Biochemist: The target is a guanylate kinase from Chloroflexota: MHIETGSTVPQPSDKSHLDTSHKRGLLFVLSAPSGTGKDTVIQALKAQGMDFHVVASVTTRAPRVGESEGNPYHFVNQDTFDQLVANDELLEYANVHGNWYGQPKQQIRDHLSQGRDVLLKIDVQGAATIRHKLSEAIFLFLVPGSFEELAYRLTRRQTETEDERQRRLLDAQTELAQRDHYDYVVENRQGYLDKAVEQVRAIILAEHCRTQPRYVTL

The starting design is a 67-residue minibinder: MKFDPEKLEIAIAALEELVEDYKNGPFNDDVEEQVLADVYEAILEKSKFDKLEEMPLEELLEFLKSQ

The two are predicted to dock like this:
């Protein structure tokens, strides 16, 4: 007689009880003026053992030497990209220097549904687009320690015309003006990378501690 | 300085391509940030990354090759 012996109290390893979990990942959107070091912050977070997925954008650009599918992009032809657009499968897309880039919704959904946080690197224009669509995403902006520091980083490594230099500096100034649209501003000052990483890590951890975490549906 | 050898090779290859791109025309600042992140991943003493980040790219490339 085996009527009630096995199911009055859920077991920790029972898959049906894990399936009732509402654990979901959070979407973090990261912007920074070029030269602020966003990719170094991301690598340092990973080196600390943080578990998050960095979105691999879809692009029509040909792979560079050393690149492969999914690393760092999903490389597609124009027809495939057009189909993704037509089917509303891209959260955001833009043409950059004659090549298309887009953020695949299904990649983001898959990781969030598995309880994994997702990090989307994007410029301020793309972030504004996403902000209108997903008000519950968490927006972080990295800034340099000073405009002089940023100007040095942007110009130290090339010979360029004065017009090109002024354009790049104006672009950076314009991007810095967008910081008030973000949920968090984190300074990545020269020599203080560990402080910036600590702050971003703290933000990620704290967002999961909210009584109502900022889950998105996309 | 001490580097992970495999990651150093990756960083050197990426930096060589970046330096060559800069000689041939407009560059992409996002690619530069990605290459510097590769250098960060390669250096074992992370606190010394700031010294590398300040170097001109051609100087950085020659330095890494000498390691």
């Amino acid at each position: 007689m085996h009527i009630e012996t096995g199911s009055t109290v859920p077991q920790p390893s029972d898959k049906s009880h894990l399936d009732t979990s509402h654990k979901r990942g959070l979407l973090f959107v990261l912007s920074a003026p070029s030269g602020t070091g966003k990719d170094t912050v991301i690598q340092a977070l990973k080196a600390q053992g943080m578990d998050f997925h960095v979105v691999a954008s879809v692009t029509t650009r040909a792979p560079r030497v050393g690149e492969s599918e999914g690393n760092p992009y999903h490389f597609v032809n124009q027809d495939t990209f057009d189909q993704l657009v037509a089917n509303d499968e891209l959260l955001e897309y833009a043409n950059v220097h004659g090549n298309w880039y887009g953020q695949p919704k299904q990649q983001i959904r898959d990781h969030l549904s598995q309880g994994r946080d997702v990090l989307l690197k994007i410029d301020v224009q793309g972030a504004a687009t996403i902000r209108h669509k997903l008000s519950e995403a968490i927006f972080l902006f990295l800034v340099p320690g000073s405009f002089e520091e940023l100007a040095y980083r942007l110009t130290r490594r090339q010979t360029e015309t004065e017009d090109e230099r002024q354009r790049r500096l104006l672009d950076a100034q314009t991007e810095l003006a967008q910081r008030d649209h973000y949920d968090y501003v984190v300074e990545n000052r020269q020599g203080y990378l560990d402080k910036a990483v600590e702050q971003v890590r703290a933000i990620i951890l704290a967002e999961h501690c909210r009584t109502q975490p900022r889950y998105v549906t996309l | 300085m001490k580097f992970d050898p495999e990651k150093l090779e990756i960083a050197i290859a990426a930096l060589e391509e970046l330096v060559e791109d800069y000689k041939n025309g407009p560059f992409n600042d996002d690619v530069e940030e990605q290459v510097l992140a590769d250098v960060y991943e390669a250096i074992l003493e992370k606190s010394k990354f700031d010294k590398l980040e300040e170097m001109p790219l051609e100087e950085l490339l020659e330095f890494l090759k000498s390691q």

How does it sit?

Structural biologist: Every structure and binding effect here is a prediction from modelled interfaces, not a measurement. The binder's second helix supplies much of the contact. Its Glu33 hydrogen-bonds to the target backbone from Gly35 to Lys38, in the phosphate-binding loop, and its Tyr40 lies against a target helix. Binder carboxylates pair with the target's Lys38, Arg64, Arg157 and Arg168.

Biochemist: What does p.Gln34Lys/p.Leu57Thr do?

Structural biologist: The binder's Gln34, in helix 2, makes a backbone hydrogen bond with target Asp39, and Leu57, in helix 4, grazes target Arg157. The mutant ranks worse. It has no reliable pose, and either mutation could be responsible.

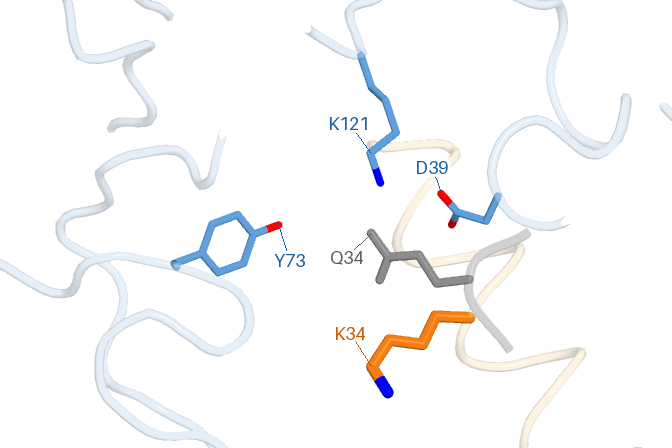
Position 34 in p.Gln34Lys, with the old side chain gray, the new one orange, and target Asp39, Tyr73 and Lys121 blue. Dashes in these pictures mark polar contacts in a single prediction; the discussion ignores those that don't recur across predictions.

Biochemist: And p.Tyr40His?

Structural biologist: The binder's Tyr40 rests on target Thr40, Gln43, Ala44 and Leu193. The mutation is expected to hurt. The placement becomes uncertain, but a smaller, more polar ring probably covers that patch less well.

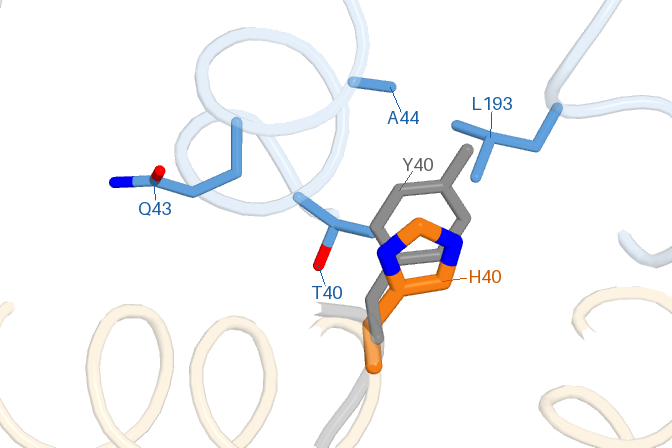
The p.Tyr40His site with target Thr40, Gln43, Ala44 and Leu193.

Biochemist: What about p.Phe27Lys/p.Leu36Ile?

Structural biologist: Phe27, in a binder loop, leans on target Arg168, while Leu36 in helix 2 brushes target Thr40, Arg156 and Arg157. Predicted binding is reduced. No dependable pose emerges; lysine may be unwelcome near arginines, though its effect isn't isolated.

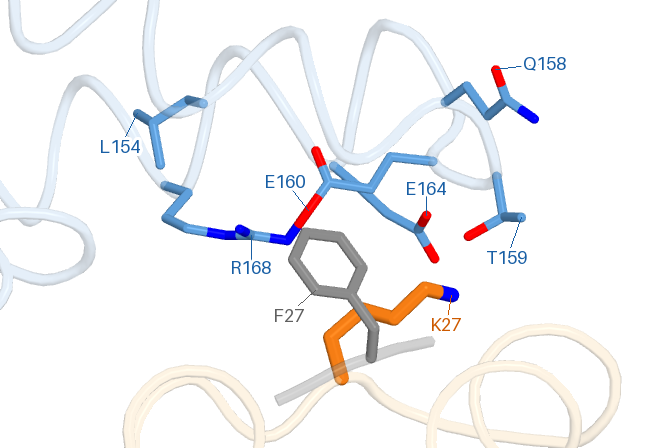
The p.Phe27Lys site with target Glu160, Glu164 and Arg168.

Biochemist: How does p.Glu33Ile/p.Leu57Glu fare?

Structural biologist: Besides its backbone hydrogen bonds, the binder's Glu33 forms a salt bridge with target Lys38; Leu57 is peripheral. The pair is computed to be unfavorable. The binding mode is unresolved, but isoleucine's side chain could make none of those polar bonds.

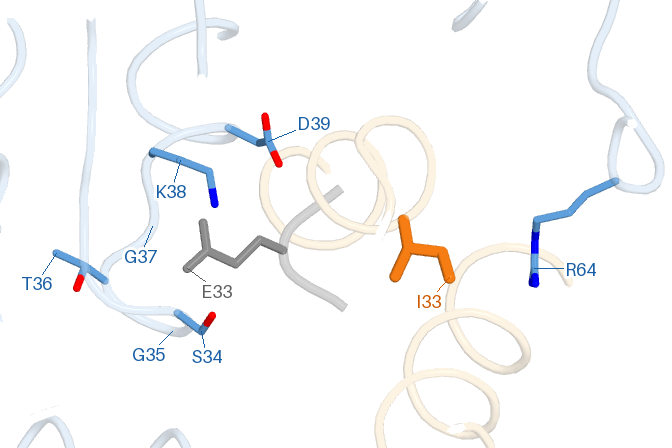
The p.Glu33Ile variant laid onto the earlier pose, with target Ser34 to Asp39.

Biochemist: And p.Phe27Tyr/p.Glu54Met?

Structural biologist: Phe27 contacts target Arg168, and Glu54, in another binder loop, has a backbone hydrogen bond with target Tyr152. This mutant ranks better and becomes the current lead. Tyr27 lies against target Arg157 and Glu160. Met54 keeps the backbone bond and packs against target Tyr152, Arg153 and Gln190, while binder Gln34 gains a hydrogen bond to target Tyr73. Extra packing may explain the gain, but the credit can't be divided.

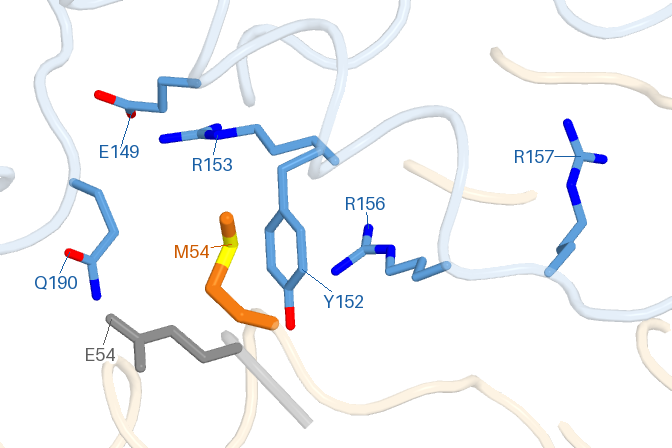
The p.Glu54Met site with target Tyr152, Arg153 and Gln190.

Biochemist: With both carried forward, what does p.Asp38Lys do?

Structural biologist: The binder's Asp38, in helix 2, has no lasting target contact. The mutation is predicted to stabilize the complex greatly, so it joins the current lead. The lysine hydrogen-bonds to the backbone of target Gly66, plausibly because it has the reach and the donor group that aspartate lacks.

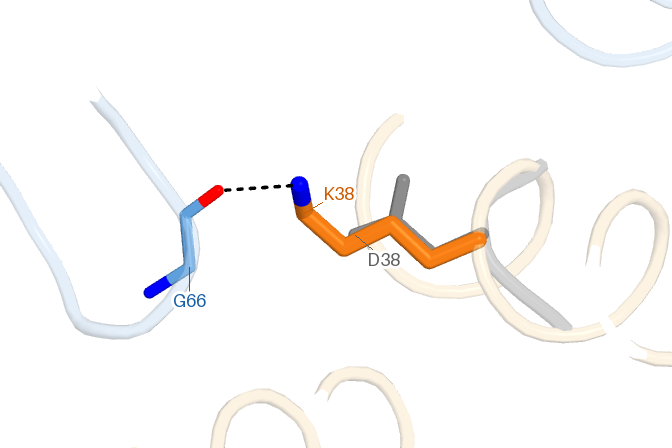
The p.Asp38Lys site with target Gly66.

Biochemist: What happens with p.Leu36His?

Structural biologist: The binder's Leu36 only skims target Thr40 and Arg156. The mutant ranks worse than the current lead. Histidine adds a hydrogen bond to Arg156, so the contacts don't explain the decline.

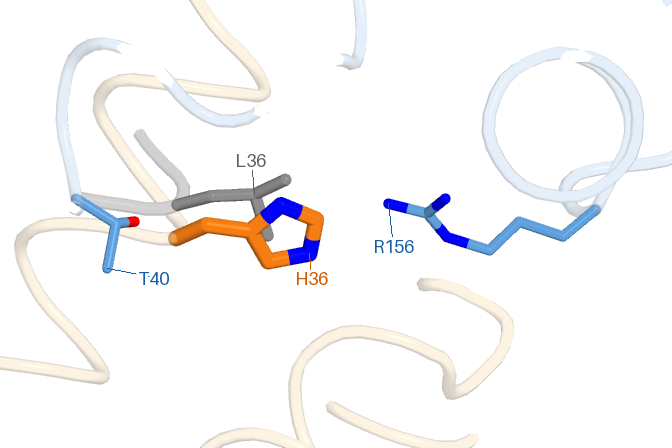
The p.Leu36His site with target Thr40 and Arg156.

Biochemist: And p.Phe49Ile?

Structural biologist: Phe49, in the binder's third helix, sits against target Thr40. Predicted binding is sharply reduced. Isoleucine still touches Thr40, and the binder gains packing on target Gly66 and Pro72. However, binder Asp30 loses its salt bridge to target Lys38, and Glu33 loses hold of target Gly35. The ring may help seat helix 2 against that loop.

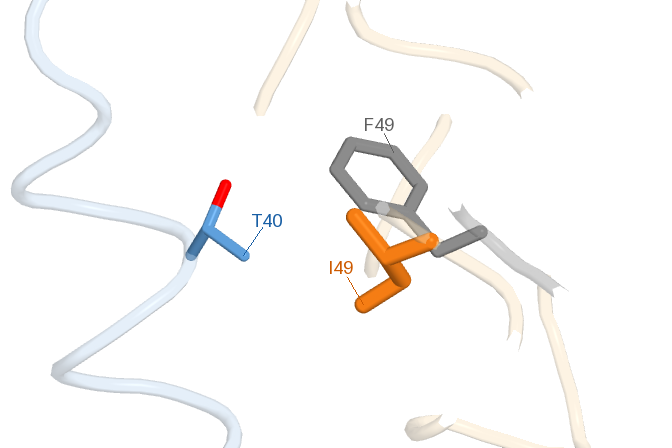
The p.Phe49Ile site with target Thr40.

Biochemist: What about p.Tyr22Arg/p.Glu33Arg?

Structural biologist: The binder's Tyr22, in helix 1, touches and hydrogen-bonds to target Arg157, and Glu33 occupies the phosphate-binding loop. The pair is computed to be strongly unfavorable. It finds no convincing pose, perhaps because both arginines would face positive target groups.

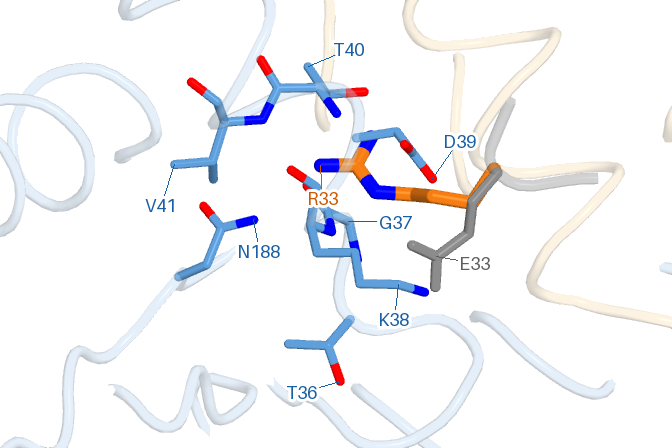
The p.Glu33Arg variant laid onto the earlier pose, with target Thr36 to Thr40.

Biochemist: And p.Tyr27Leu/p.Lys38Leu?

Structural biologist: In the current lead, Tyr27 packs against target Arg157 and Glu160 and hydrogen-bonds to Thr159 and the Glu160 backbone. Binder Lys38 bonds to target Gly66. These mutations are expected to hurt. Leu27 just grazes target Arg64 and His97, and Leu38 holds no contact. Binder Glu41 gains a hydrogen bond to target Gln43, apparently too little compensation.

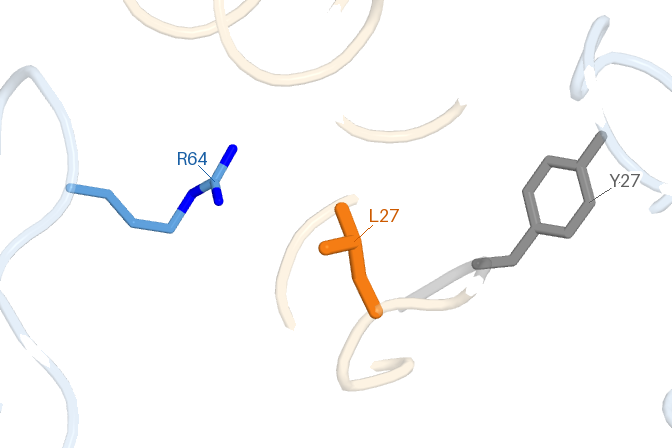
The p.Tyr27Leu site with target Arg64, the old binder laid onto the new pose.

Biochemist: What does p.Glu17Ala do?

Structural biologist: The binder's Glu17, in helix 1, touches target Arg64 and Val65, forming a salt bridge with the first and a hydrogen bond to the second's backbone. Predicted binding is essentially unchanged, and the current lead keeps glutamate. Alanine still touches Val65, and binder Tyr22 gains a backbone hydrogen bond with target Thr159. The salt bridge looks dispensable, perhaps because binder Asp21 also pairs with Arg64.

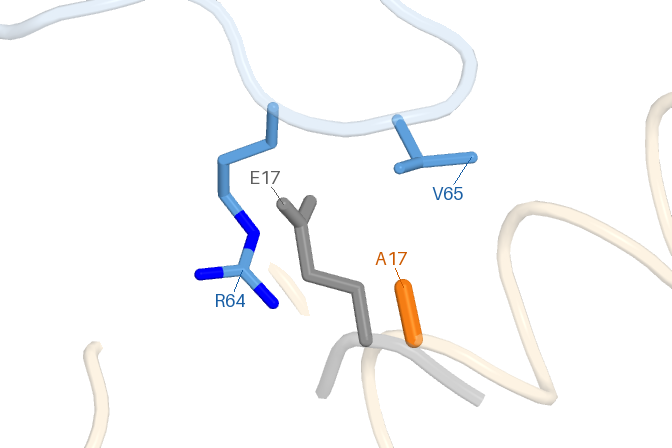
The p.Glu17Ala site with target Arg64 and Val65.

Biochemist: How about p.Glu32Arg/p.Glu33Ala?

Structural biologist: The binder's Glu32 pairs with target Arg156 and Arg157, and Glu33 with target Lys38 and the adjoining backbone. The mutant ranks far worse. Its position can't be pinned down; losing two carboxylates from so basic a site is a likely cause.

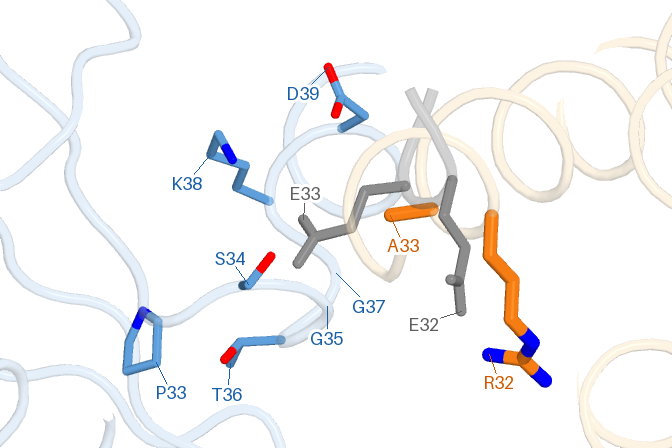
The p.Glu32Arg/p.Glu33Ala site with target Pro33 to Asp39.

Biochemist: And p.Gln34Arg?

Structural biologist: The binder's Gln34 hydrogen-bonds to target Tyr73. The mutation is predicted to destabilize the complex. Arginine keeps that bond and packs against target Pro72 and Tyr73, but approaches target Arg61 and Lys121, which probably repel it. Binder Tyr27 and Lys38 also lose their holds on target Glu160 and Gly66, respectively.

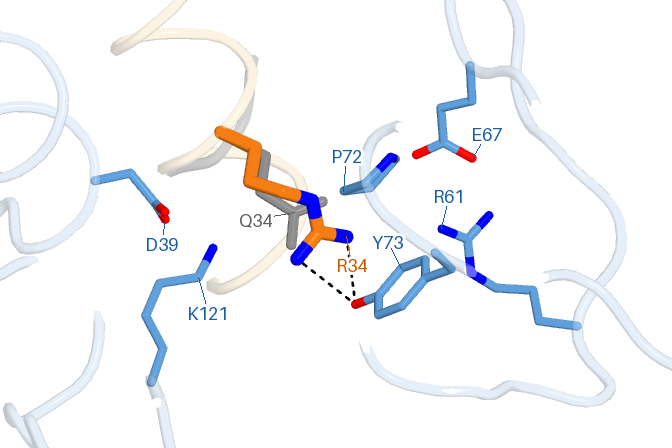
The p.Gln34Arg site with target Arg61, Pro72, Tyr73 and Lys121.

Biochemist: What about p.Ala37Gln/p.Tyr40Trp?

Structural biologist: The binder's Ala37 sits against target Asp39, and Tyr40 covers the patch between target Thr40 and Leu193. The pair is expected to hurt badly. No trustworthy pose results. Both replacements are larger, so crowding is possible at either site.

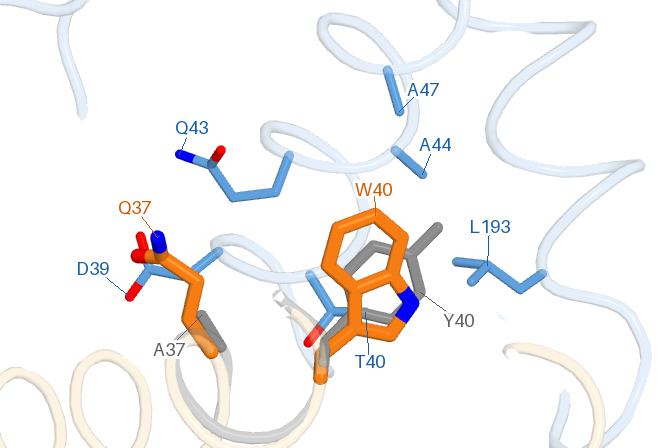
The p.Ala37Gln/p.Tyr40Trp site with target Asp39, Thr40, Gln43 and Leu193.

Biochemist: And p.Lys38Ser/p.Phe49Asn?

Structural biologist: The binder's Lys38 reaches the target's Gly66 backbone, and Phe49 meets target Thr40. Predicted binding is much reduced. The arrangement is uncertain, but serine is probably too short for that bond, and asparagine lacks the ring's packing surface.

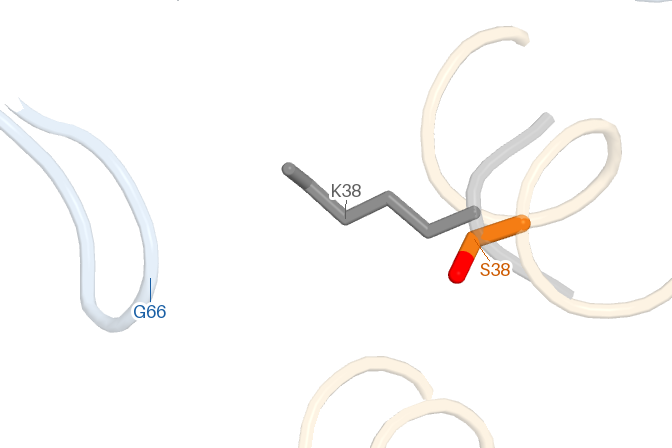
The p.Lys38Ser site with target Gly66.

Biochemist: How does p.Glu17Asp/p.Glu33Lys compare?

Structural biologist: Binder Glu17 engages target Arg64 and Val65, and Glu33 the phosphate-binding loop. This combination is computed to be highly unfavorable. It has no well-defined pose. Since position 17 tolerates alanine, the charge reversal beside target Lys38 is the likelier cause.

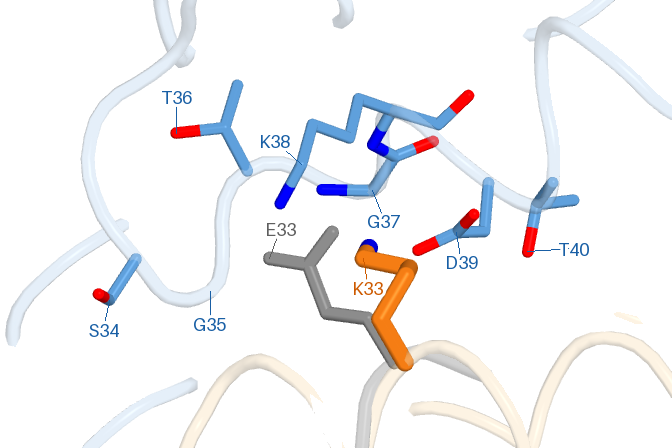
The p.Glu33Lys variant laid onto the earlier pose, with target Ser34 to Thr40.

Biochemist: And p.Gln34Ser/p.Met55Asp?

Structural biologist: Binder Gln34 bonds to target Tyr73, while Met55, in a loop, lightly touches target Arg156. The mutant ranks far worse. Serine may fall short of Tyr73, but without a credible pose neither mutation can be singled out.

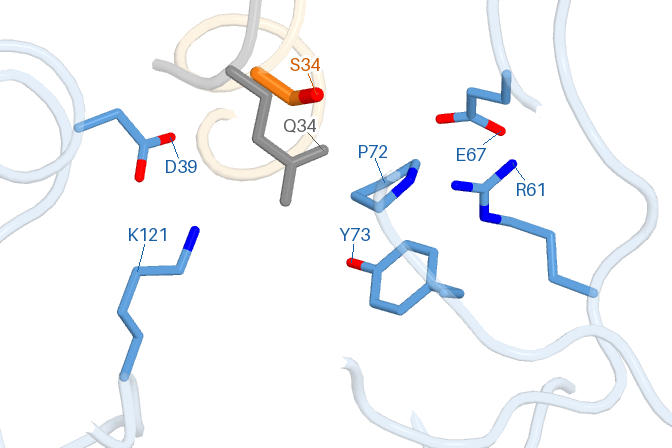
The p.Gln34Ser site with target Arg61, Tyr73 and Lys121.

Biochemist: What does p.Pro26Glu/p.Glu53Asp do?

Structural biologist: Pro26, in a binder loop, has no persistent target contact. Glu53, in helix 3, has a salt bridge to target Arg153 and a backbone hydrogen bond with Arg156. Predicted binding is improved, and both mutations enter the current lead. Asp53 keeps both interactions, Glu26 makes no stable contact, and binder Tyr27 loses its bond to the target's Glu160 backbone. The contacts leave the gain unexplained.

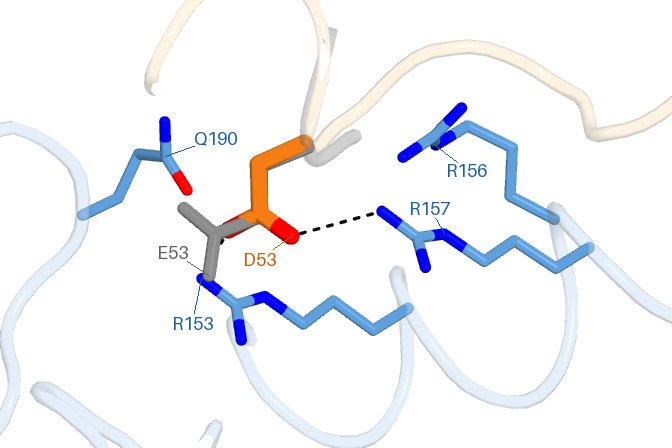
The p.Glu53Asp site with target Arg153, Arg156 and Arg157.

Biochemist: Which design is best overall?

Structural biologist: That one, carrying p.Pro26Glu/p.Phe27Tyr/p.Asp38Lys/p.Glu53Asp/p.Glu54Met. It ranks far better than the start, with a confidently predicted interface.

Its sequence is: MKFDPEKLEIAIAALEELVEDYKNGEYNDDVEEQVLAKVYEAILEKSKFDKLDMMPLEELLEFLKSQ

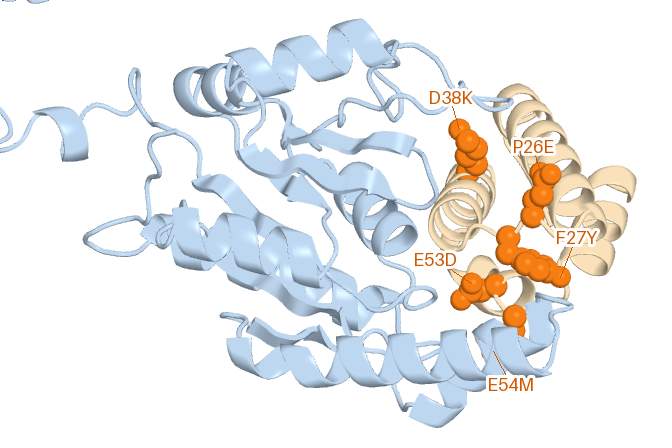
The final complex, with the target pale blue, the binder pale orange, and side chains that differ from the start as orange spheres.

Biochemist: So what does this target want from a binder?

Structural biologist: The predictions favor acidic side chains facing its basic site. Binder Glu33 appears central, sitting where a phosphate would, although it is only ever changed alongside another residue. Binder Asp29, Asp30, Glu32 and Asp53 pair with target Arg168, Lys38, Arg157 and Arg153, respectively. Positive charge is favored at binder position 38, where lysine reaches target Gly66.

They also favor binder Tyr40 and Phe49 around target Thr40, and neutral Gln34 beside target Tyr73. Binder Tyr27 and Met54 add packing and are supported as a pair, while position 17 can do without its charge.

The predictions argue against positive charge at binder positions 32 to 34, histidine at 36, smaller side chains at 40 or 49, and enlarging 37 and 40 together.